Recognition of a bacterial DUF59 protein by a minibinder

The surface covered by the binder consisted mostly of loops, where aromatic rings, prolines and leucines lay among polar side chains and exposed backbone groups. It belonged to a bacterial DUF59 domain-containing protein, and the binder, a 73-residue miniprotein, met it chiefly through its second and third helices.

Target sequence: MSEEKKSDAQEITVETVREALRAVMDPELHLDVITLGLIESIDLEAEPVDVKMLLTTPFCPYGPWLVQQVKDVAEHACGRAVKVEVLPKQWSPEMMEDPSLLGFF

Starting binder sequence: GYFYEDPDFLELARNFEKYSREELIRRMMRIIYRFMRENGIDEGYTEKEIYNMAIVEVIRIRNLYEEIMRAAQ

All structures and effects on binding described here were computed predictions, not laboratory measurements. Each round mutated the best binder so far, called the incumbent, and was judged against it.

1. Lysine in place of Asn52, in the binder's third helix, was predicted to weaken binding. The asparagine had rested against the target's Ser92 and Pro93, whereas the mutant could not be placed reliably on the target. A long, charged side chain may have fitted poorly where a compact, neutral one had sat.

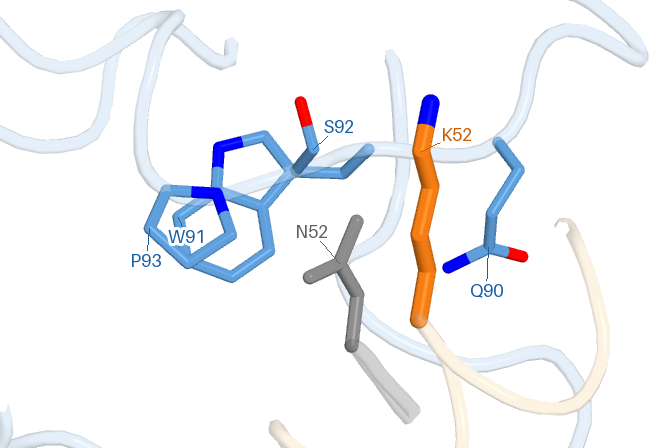
Lysine in place of Asn52 near the target's Ser92 and Pro93, with the old side chain gray, the new one orange and target residues blue. In every panel, a dashed line is a polar contact in that particular model; a bond that most other predictions lack is treated as absent in the text.

2. Phenylalanine in place of Tyr2, lysine in place of Ile32, and tryptophan in place of both Phe35 and Ile55 were together predicted to weaken binding greatly. Tyr2 had touched the target's Pro61, Ile32 and Phe35 its Phe59, and Ile55, lightly, its Leu102. No dependable complex emerged. Charge and extra bulk beside the target's Phe59 were plausible causes, though neither was tested alone.

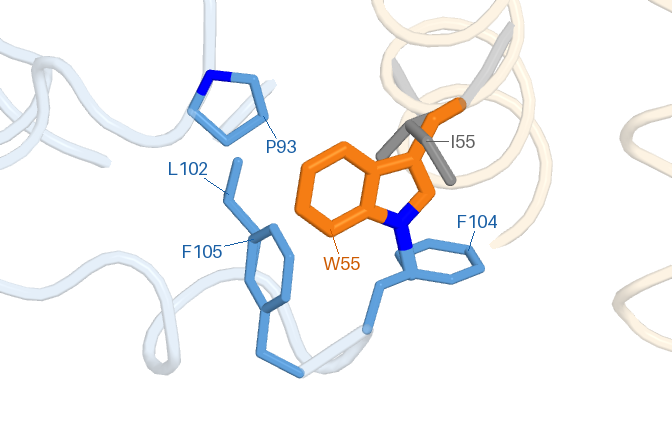
Tryptophan in place of Ile55, with the target's Pro93, Leu102, Phe104 and Phe105.

3. With arginine in place of Asn63, in the third helix, predicted binding weakened. The asparagine had hydrogen-bonded to the backbone of the target's Glu28 and lain against its His30. Arginine instead touched the target's Leu29 and bonded to that residue's backbone, apparently a poorer arrangement in this binder.

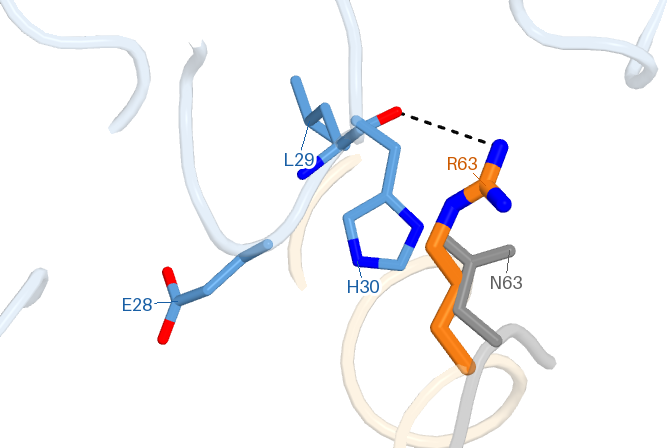
Arginine in place of Asn63, with the target's Glu28, Leu29 and His30.

4. Tyrosine in place of both Arg21 and Asn63, arginine in place of Lys48, and leucine in place of Ile59 were predicted to weaken binding. Arg21 and Asn63 had hydrogen-bonded to the target's backbone, Lys48 had formed a salt bridge with its Glu94, and Ile59 had nestled among its Leu29, Leu102 and Phe104. The mutant's position was uncertain, and no single mutation could be blamed.

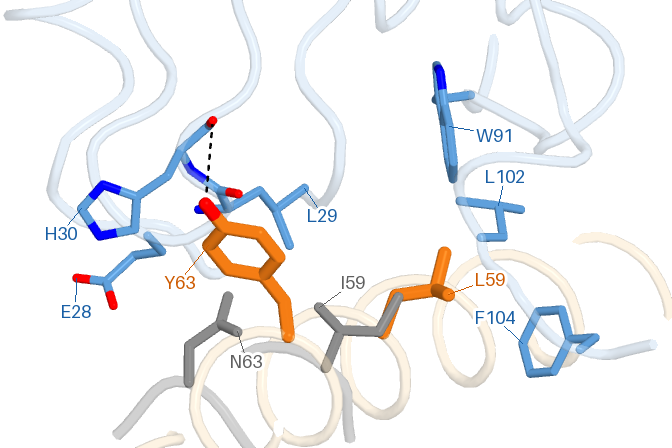
Leucine in place of Ile59 and tyrosine in place of Asn63, with target residues including Leu29, His30 and Phe104.

5. Lysine in place of both Ile25 and Glu57, tryptophan in place of Phe35, and arginine in place of Met36 gave a large predicted weakening of binding. Ile25 had met the target's Phe104, Phe35 and Met36 its Phe59, and Glu57 had hydrogen-bonded to its Thr57. The model found no convincing arrangement, perhaps because charged groups now occupied sites that had offered nonpolar cover to the rings.

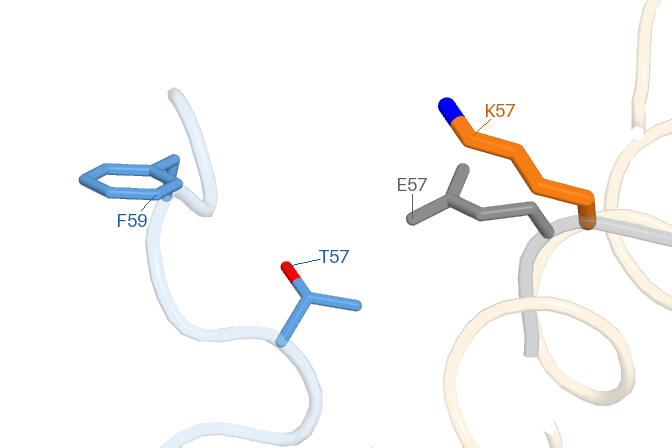
Lysine in place of Glu57, with the target's Thr57 and Phe59.

6. Methionine in place of Phe35, in the second helix, was predicted to weaken binding. It still reached the target's Phe59, but the binder's Tyr2 lost contact with the target's Pro61. A broad, rigid ring probably supported this patch better than a flexible chain.

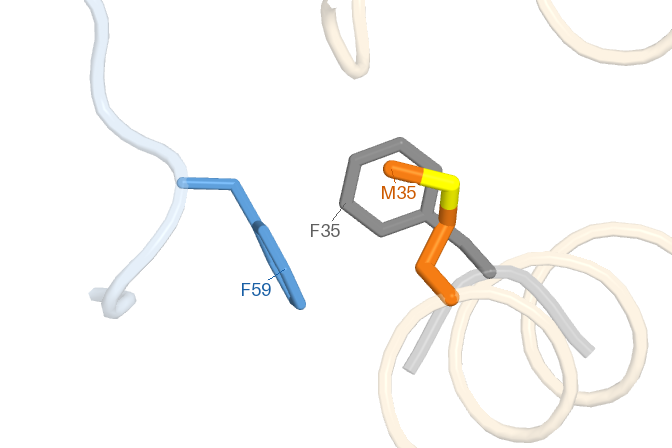
Methionine in place of Phe35 beside the target's Phe59.

7. The combination of methionine in place of Phe3, glutamine in place of Arg21, asparagine in place of Ile41 and valine in place of Glu49 weakened predicted binding. Phe3, Arg21 and Glu49 had contacted the target's Phe59, Phe104 and Gln90, respectively, while Ile41 had lacked a regular partner. Without a trustworthy model of the new complex, the cause remained unresolved.

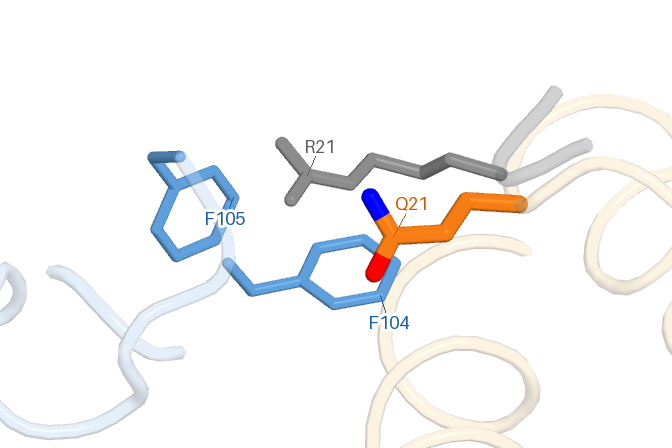
Glutamine in place of Arg21, with the target's Phe104 and Phe105.

8. Isoleucine in place of Arg60, in the third helix, was predicted to strengthen binding, and this mutant became the incumbent. Arginine had formed a salt bridge with the target's Glu28, whereas isoleucine simply lay against that residue. The contacts alone did not explain the gain. Salt bridges can repay little of the cost of shedding water and immobilizing a long side chain, so a compact nonpolar contact may have served better.

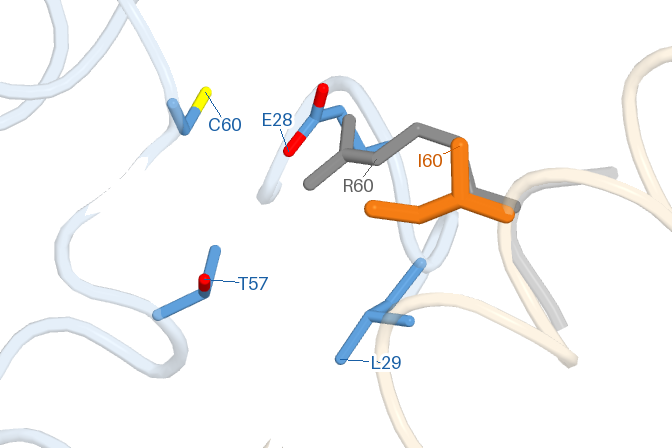
Isoleucine in place of Arg60, with the target's Glu28, Leu29, Thr57 and Cys60.

9. Tryptophan in place of Arg62, in the same helix, was predicted to weaken binding. Arginine had hydrogen-bonded to the backbone of the target's Leu102 and Gly103. Tryptophan found no lasting contact, and the binder's Ile55 parted from the target's Phe104. Exposed backbone carbonyls presumably suited arginine's reach and its several hydrogen-bond donors.

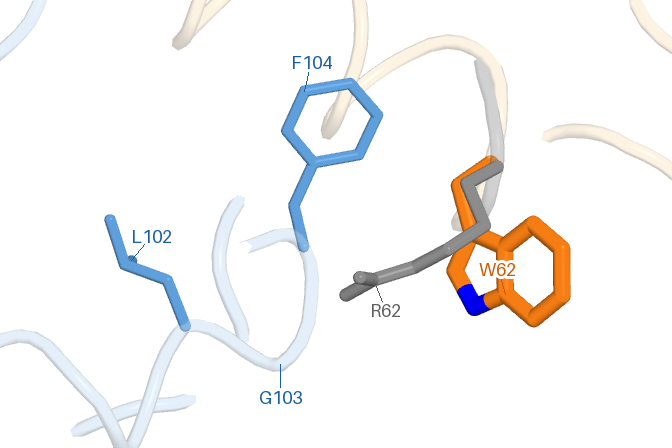
Tryptophan in place of Arg62, with the target's Leu102, Gly103 and Phe104.

10. Arginine in place of Asn63, now alongside the binder's Ile60, was predicted to weaken binding. It only grazed the target's Glu28 and Leu29, giving up the asparagine's backbone hydrogen bond and its contact with the target's His30. New contacts from the binder's Ile55 to the target's Pro93, and from its Arg62 to the target's Gly103, apparently did not compensate.

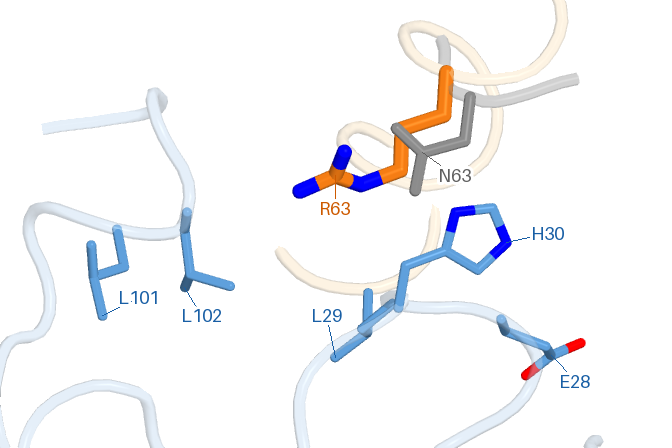
Arginine in place of Asn63, with target residues including Glu28, Leu29 and His30.

11. Valine in place of Arg21, glutamate in place of Lys48, glycine in place of Asn52 and threonine in place of Val58 led to weaker predicted binding. Val21 still touched the target's Phe104 but lacked arginine's backbone hydrogen bond, and Thr58 fell away from that residue. Gly52 merely brushed the target's Trp91 and Pro93, while position 48 stayed marginal to its Glu94. Although Ile55 reached the target's Pro93, Met53 left its Phe59 and Arg62 lost the bond to its Gly103, suggesting a generally looser interface.

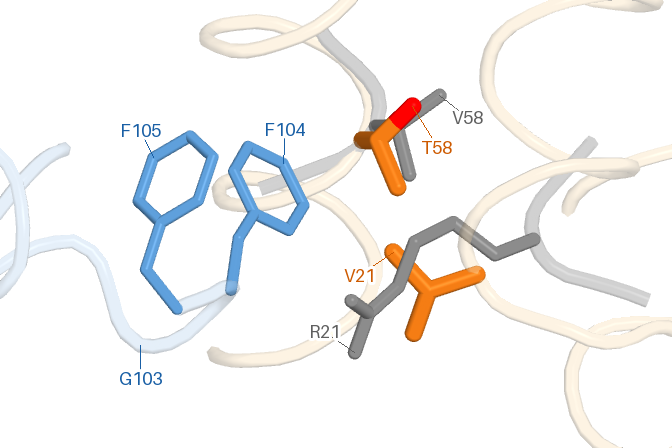
Valine in place of Arg21 and threonine in place of Val58, with the target's Gly103, Phe104 and Phe105.

12. Glycine in place of Tyr45, alanine in place of Glu49, arginine in place of Glu57 and threonine in place of Ile60 were predicted to weaken binding sharply. Tyr45 had skimmed the target's Pro58 and Gln90, and the others had engaged its Gln90, Thr57 and Glu28, respectively. The mutant could not be positioned with confidence. As in round 5, a positive charge had replaced Glu57, but accompanying mutations obscured its role.

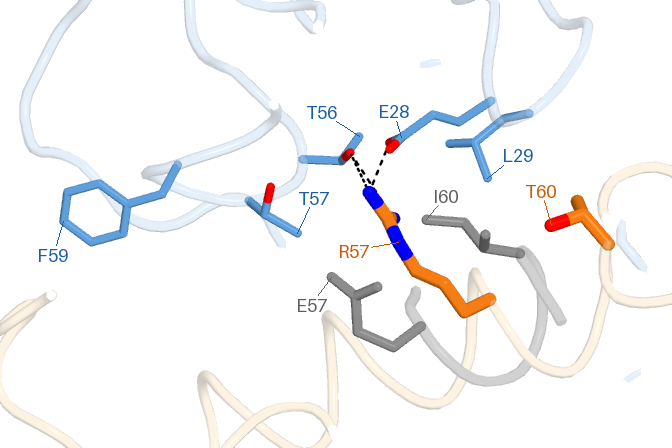
Arginine in place of Glu57 and threonine in place of Ile60, with target residues including Glu28, Thr57 and Phe59.

13. Asparagine in place of Tyr4, leucine in place of Ile25 and aspartate in place of Glu49 were predicted to strengthen binding, and all were carried forward. Asn4 gave up the tyrosine's contacts with the target's Phe59 and Pro61, Leu25 did not hold its Phe104 steadily, and Asp49 stayed against its Gln90. Elsewhere, the backbone of the binder's Gly1 bonded to the target's Glu28, Tyr2 reached its Phe59 and Ile55 its Pro93, while Glu57 lost the bond to its Thr57 and Asn63 left its His30. The gain may have reflected a resettling of the binder, since the mutated side chains offered no clear explanation.

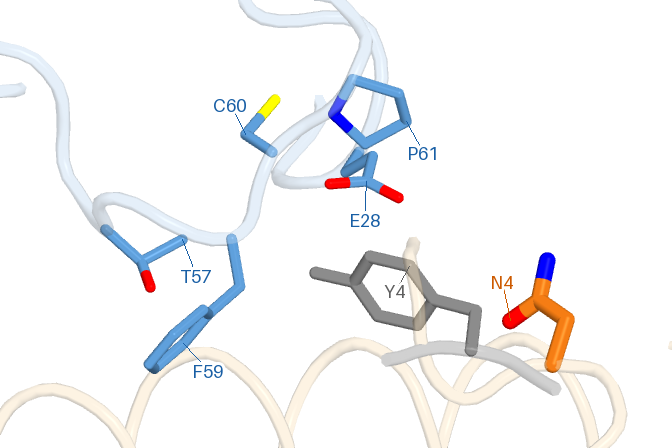
Asparagine in place of Tyr4, with target residues including Glu28, Phe59 and Pro61.

14. Tryptophan in place of Arg62, tested in the new incumbent, weakened predicted binding. This time the ring lay against the target's Gly103 and Phe104, while the binder's Leu24 reached the target's Phe104, and its Leu25 and Ile59 reached the target's Phe105. The added packing seemed unable to replace arginine's hydrogen bonds to the backbone of the target's Leu102 and Gly103.

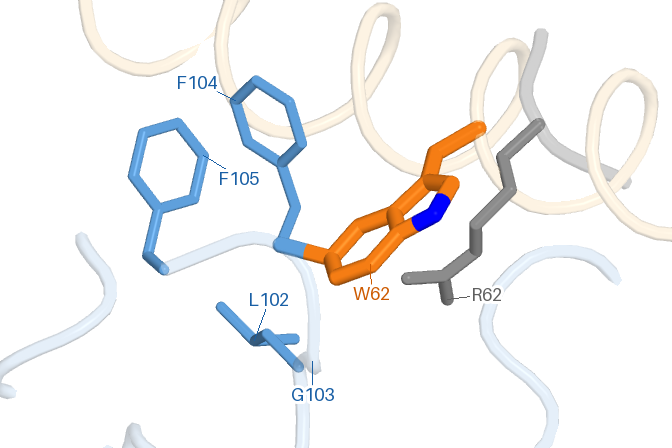
Tryptophan in place of Arg62, with the target's Leu102, Gly103, Phe104 and Phe105.

15. Isoleucine in place of both Phe3 and Met53, methionine in place of Ile41, and arginine in place of Asn63 were predicted to strengthen binding, producing a new incumbent. Ile3 and Ile53 preserved their predecessors' contacts, including those with the target's Phe59, and Met41 turned a glancing touch on that ring into a full one. Arg63 hydrogen-bonded to the backbone of the target's Glu28 and Leu29 and lay against its His30. Glu57 regained the target's Thr57 and met its Phe59, and Asn52 met its Pro93, though Gly1 and Tyr2 lost their contacts. Arg63 had fared poorly alone, so either the new setting suited it or the other mutations outweighed its cost.

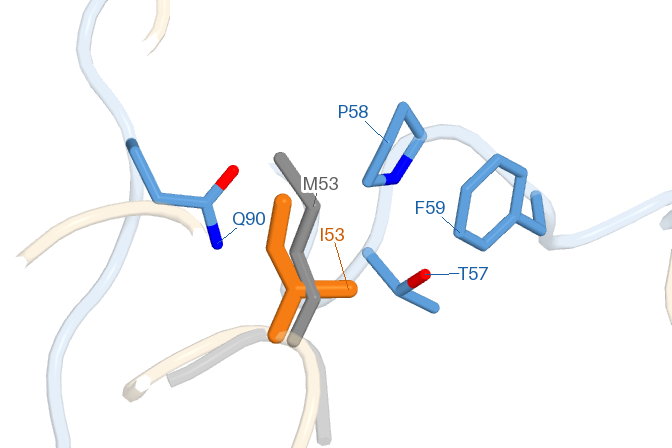
Isoleucine in place of Met53, with the target's Thr57, Pro58, Phe59 and Gln90.

16. Histidine in place of Asp49, phenylalanine in place of Ile59 and glutamine in place of Arg62 were predicted to weaken binding markedly. His49 added a hydrogen bond to the target's Gln90, but the binder's new phenylalanine retained only the target's Leu29 and Leu102, losing its Phe104. Gln62 had no stable partner, and Glu57 lost its bond to the target's Thr57 as neighboring contacts shifted. Losing Arg62's backbone bonds probably contributed, in keeping with rounds 9 and 14.

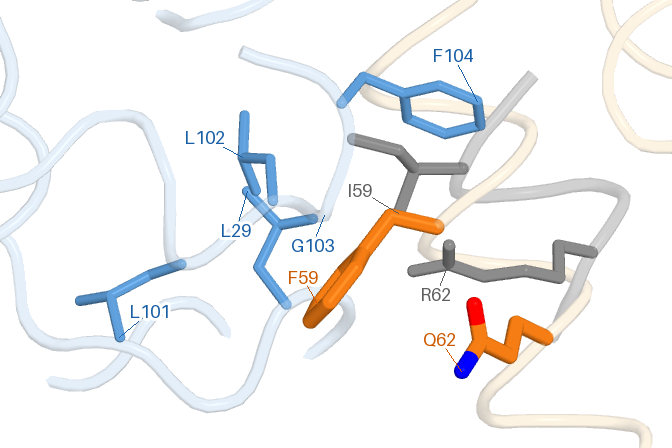
Phenylalanine in place of Ile59 and glutamine in place of Arg62, with target residues including Leu29, Leu102, Gly103 and Phe104.

The best design was the incumbent from round 15, which combined the mutations of rounds 8, 13 and 15. Its interface was modelled with confidence, and it was predicted to bind far more strongly than the starting binder.

Final binder sequence: GYINEDPDFLELARNFEKYSREELLRRMMRIIYRFMRENGMDEGYTEKDIYNIAIVEVIIIRRLYEEIMRAAQ

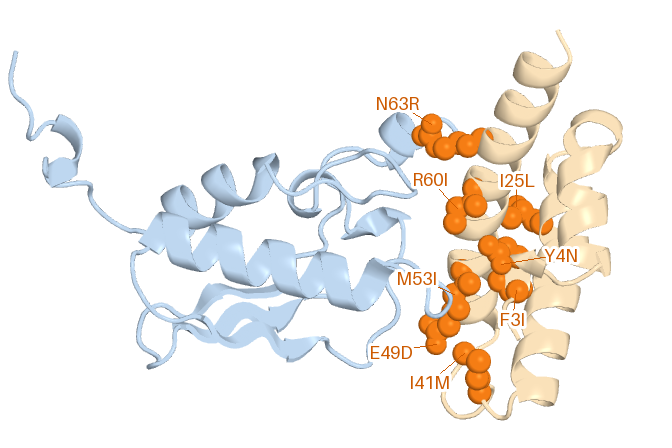
The final complex, with the target pale blue, the binder pale orange and side chains that differ from the start as orange spheres.

The predictions favored nonpolar cover for two target rings. The target's Phe59 was surrounded by binder positions 3, 32, 35, 36, 41 and 53, with phenylalanine preferred to methionine at 35. Its Phe104 was met by the binder's Arg21 and by aliphatic side chains at 25, 55, 58 and 59, the last also reaching the target's Leu29 and Leu102. Between these patches, the binder's Val56 lay against the target's Thr56, Thr57 and Trp91, and isoleucine was preferred to arginine at binder position 60.

Among polar binder residues, the predictions favored arginine at 62 for the backbone of the target's Leu102 and Gly103, and asparagine over lysine at 52. The best design also kept Glu57 bonded to the target's Thr57 and a donor at 63 for the backbone of its Glu28, although arginine there appeared in an improved design only alongside other mutations. The predictions argued against trading Arg62's hydrogen bonds for aromatic bulk and, on the weaker evidence of combined mutations, against putting positive charge at binder positions 25, 32, 36 and 57.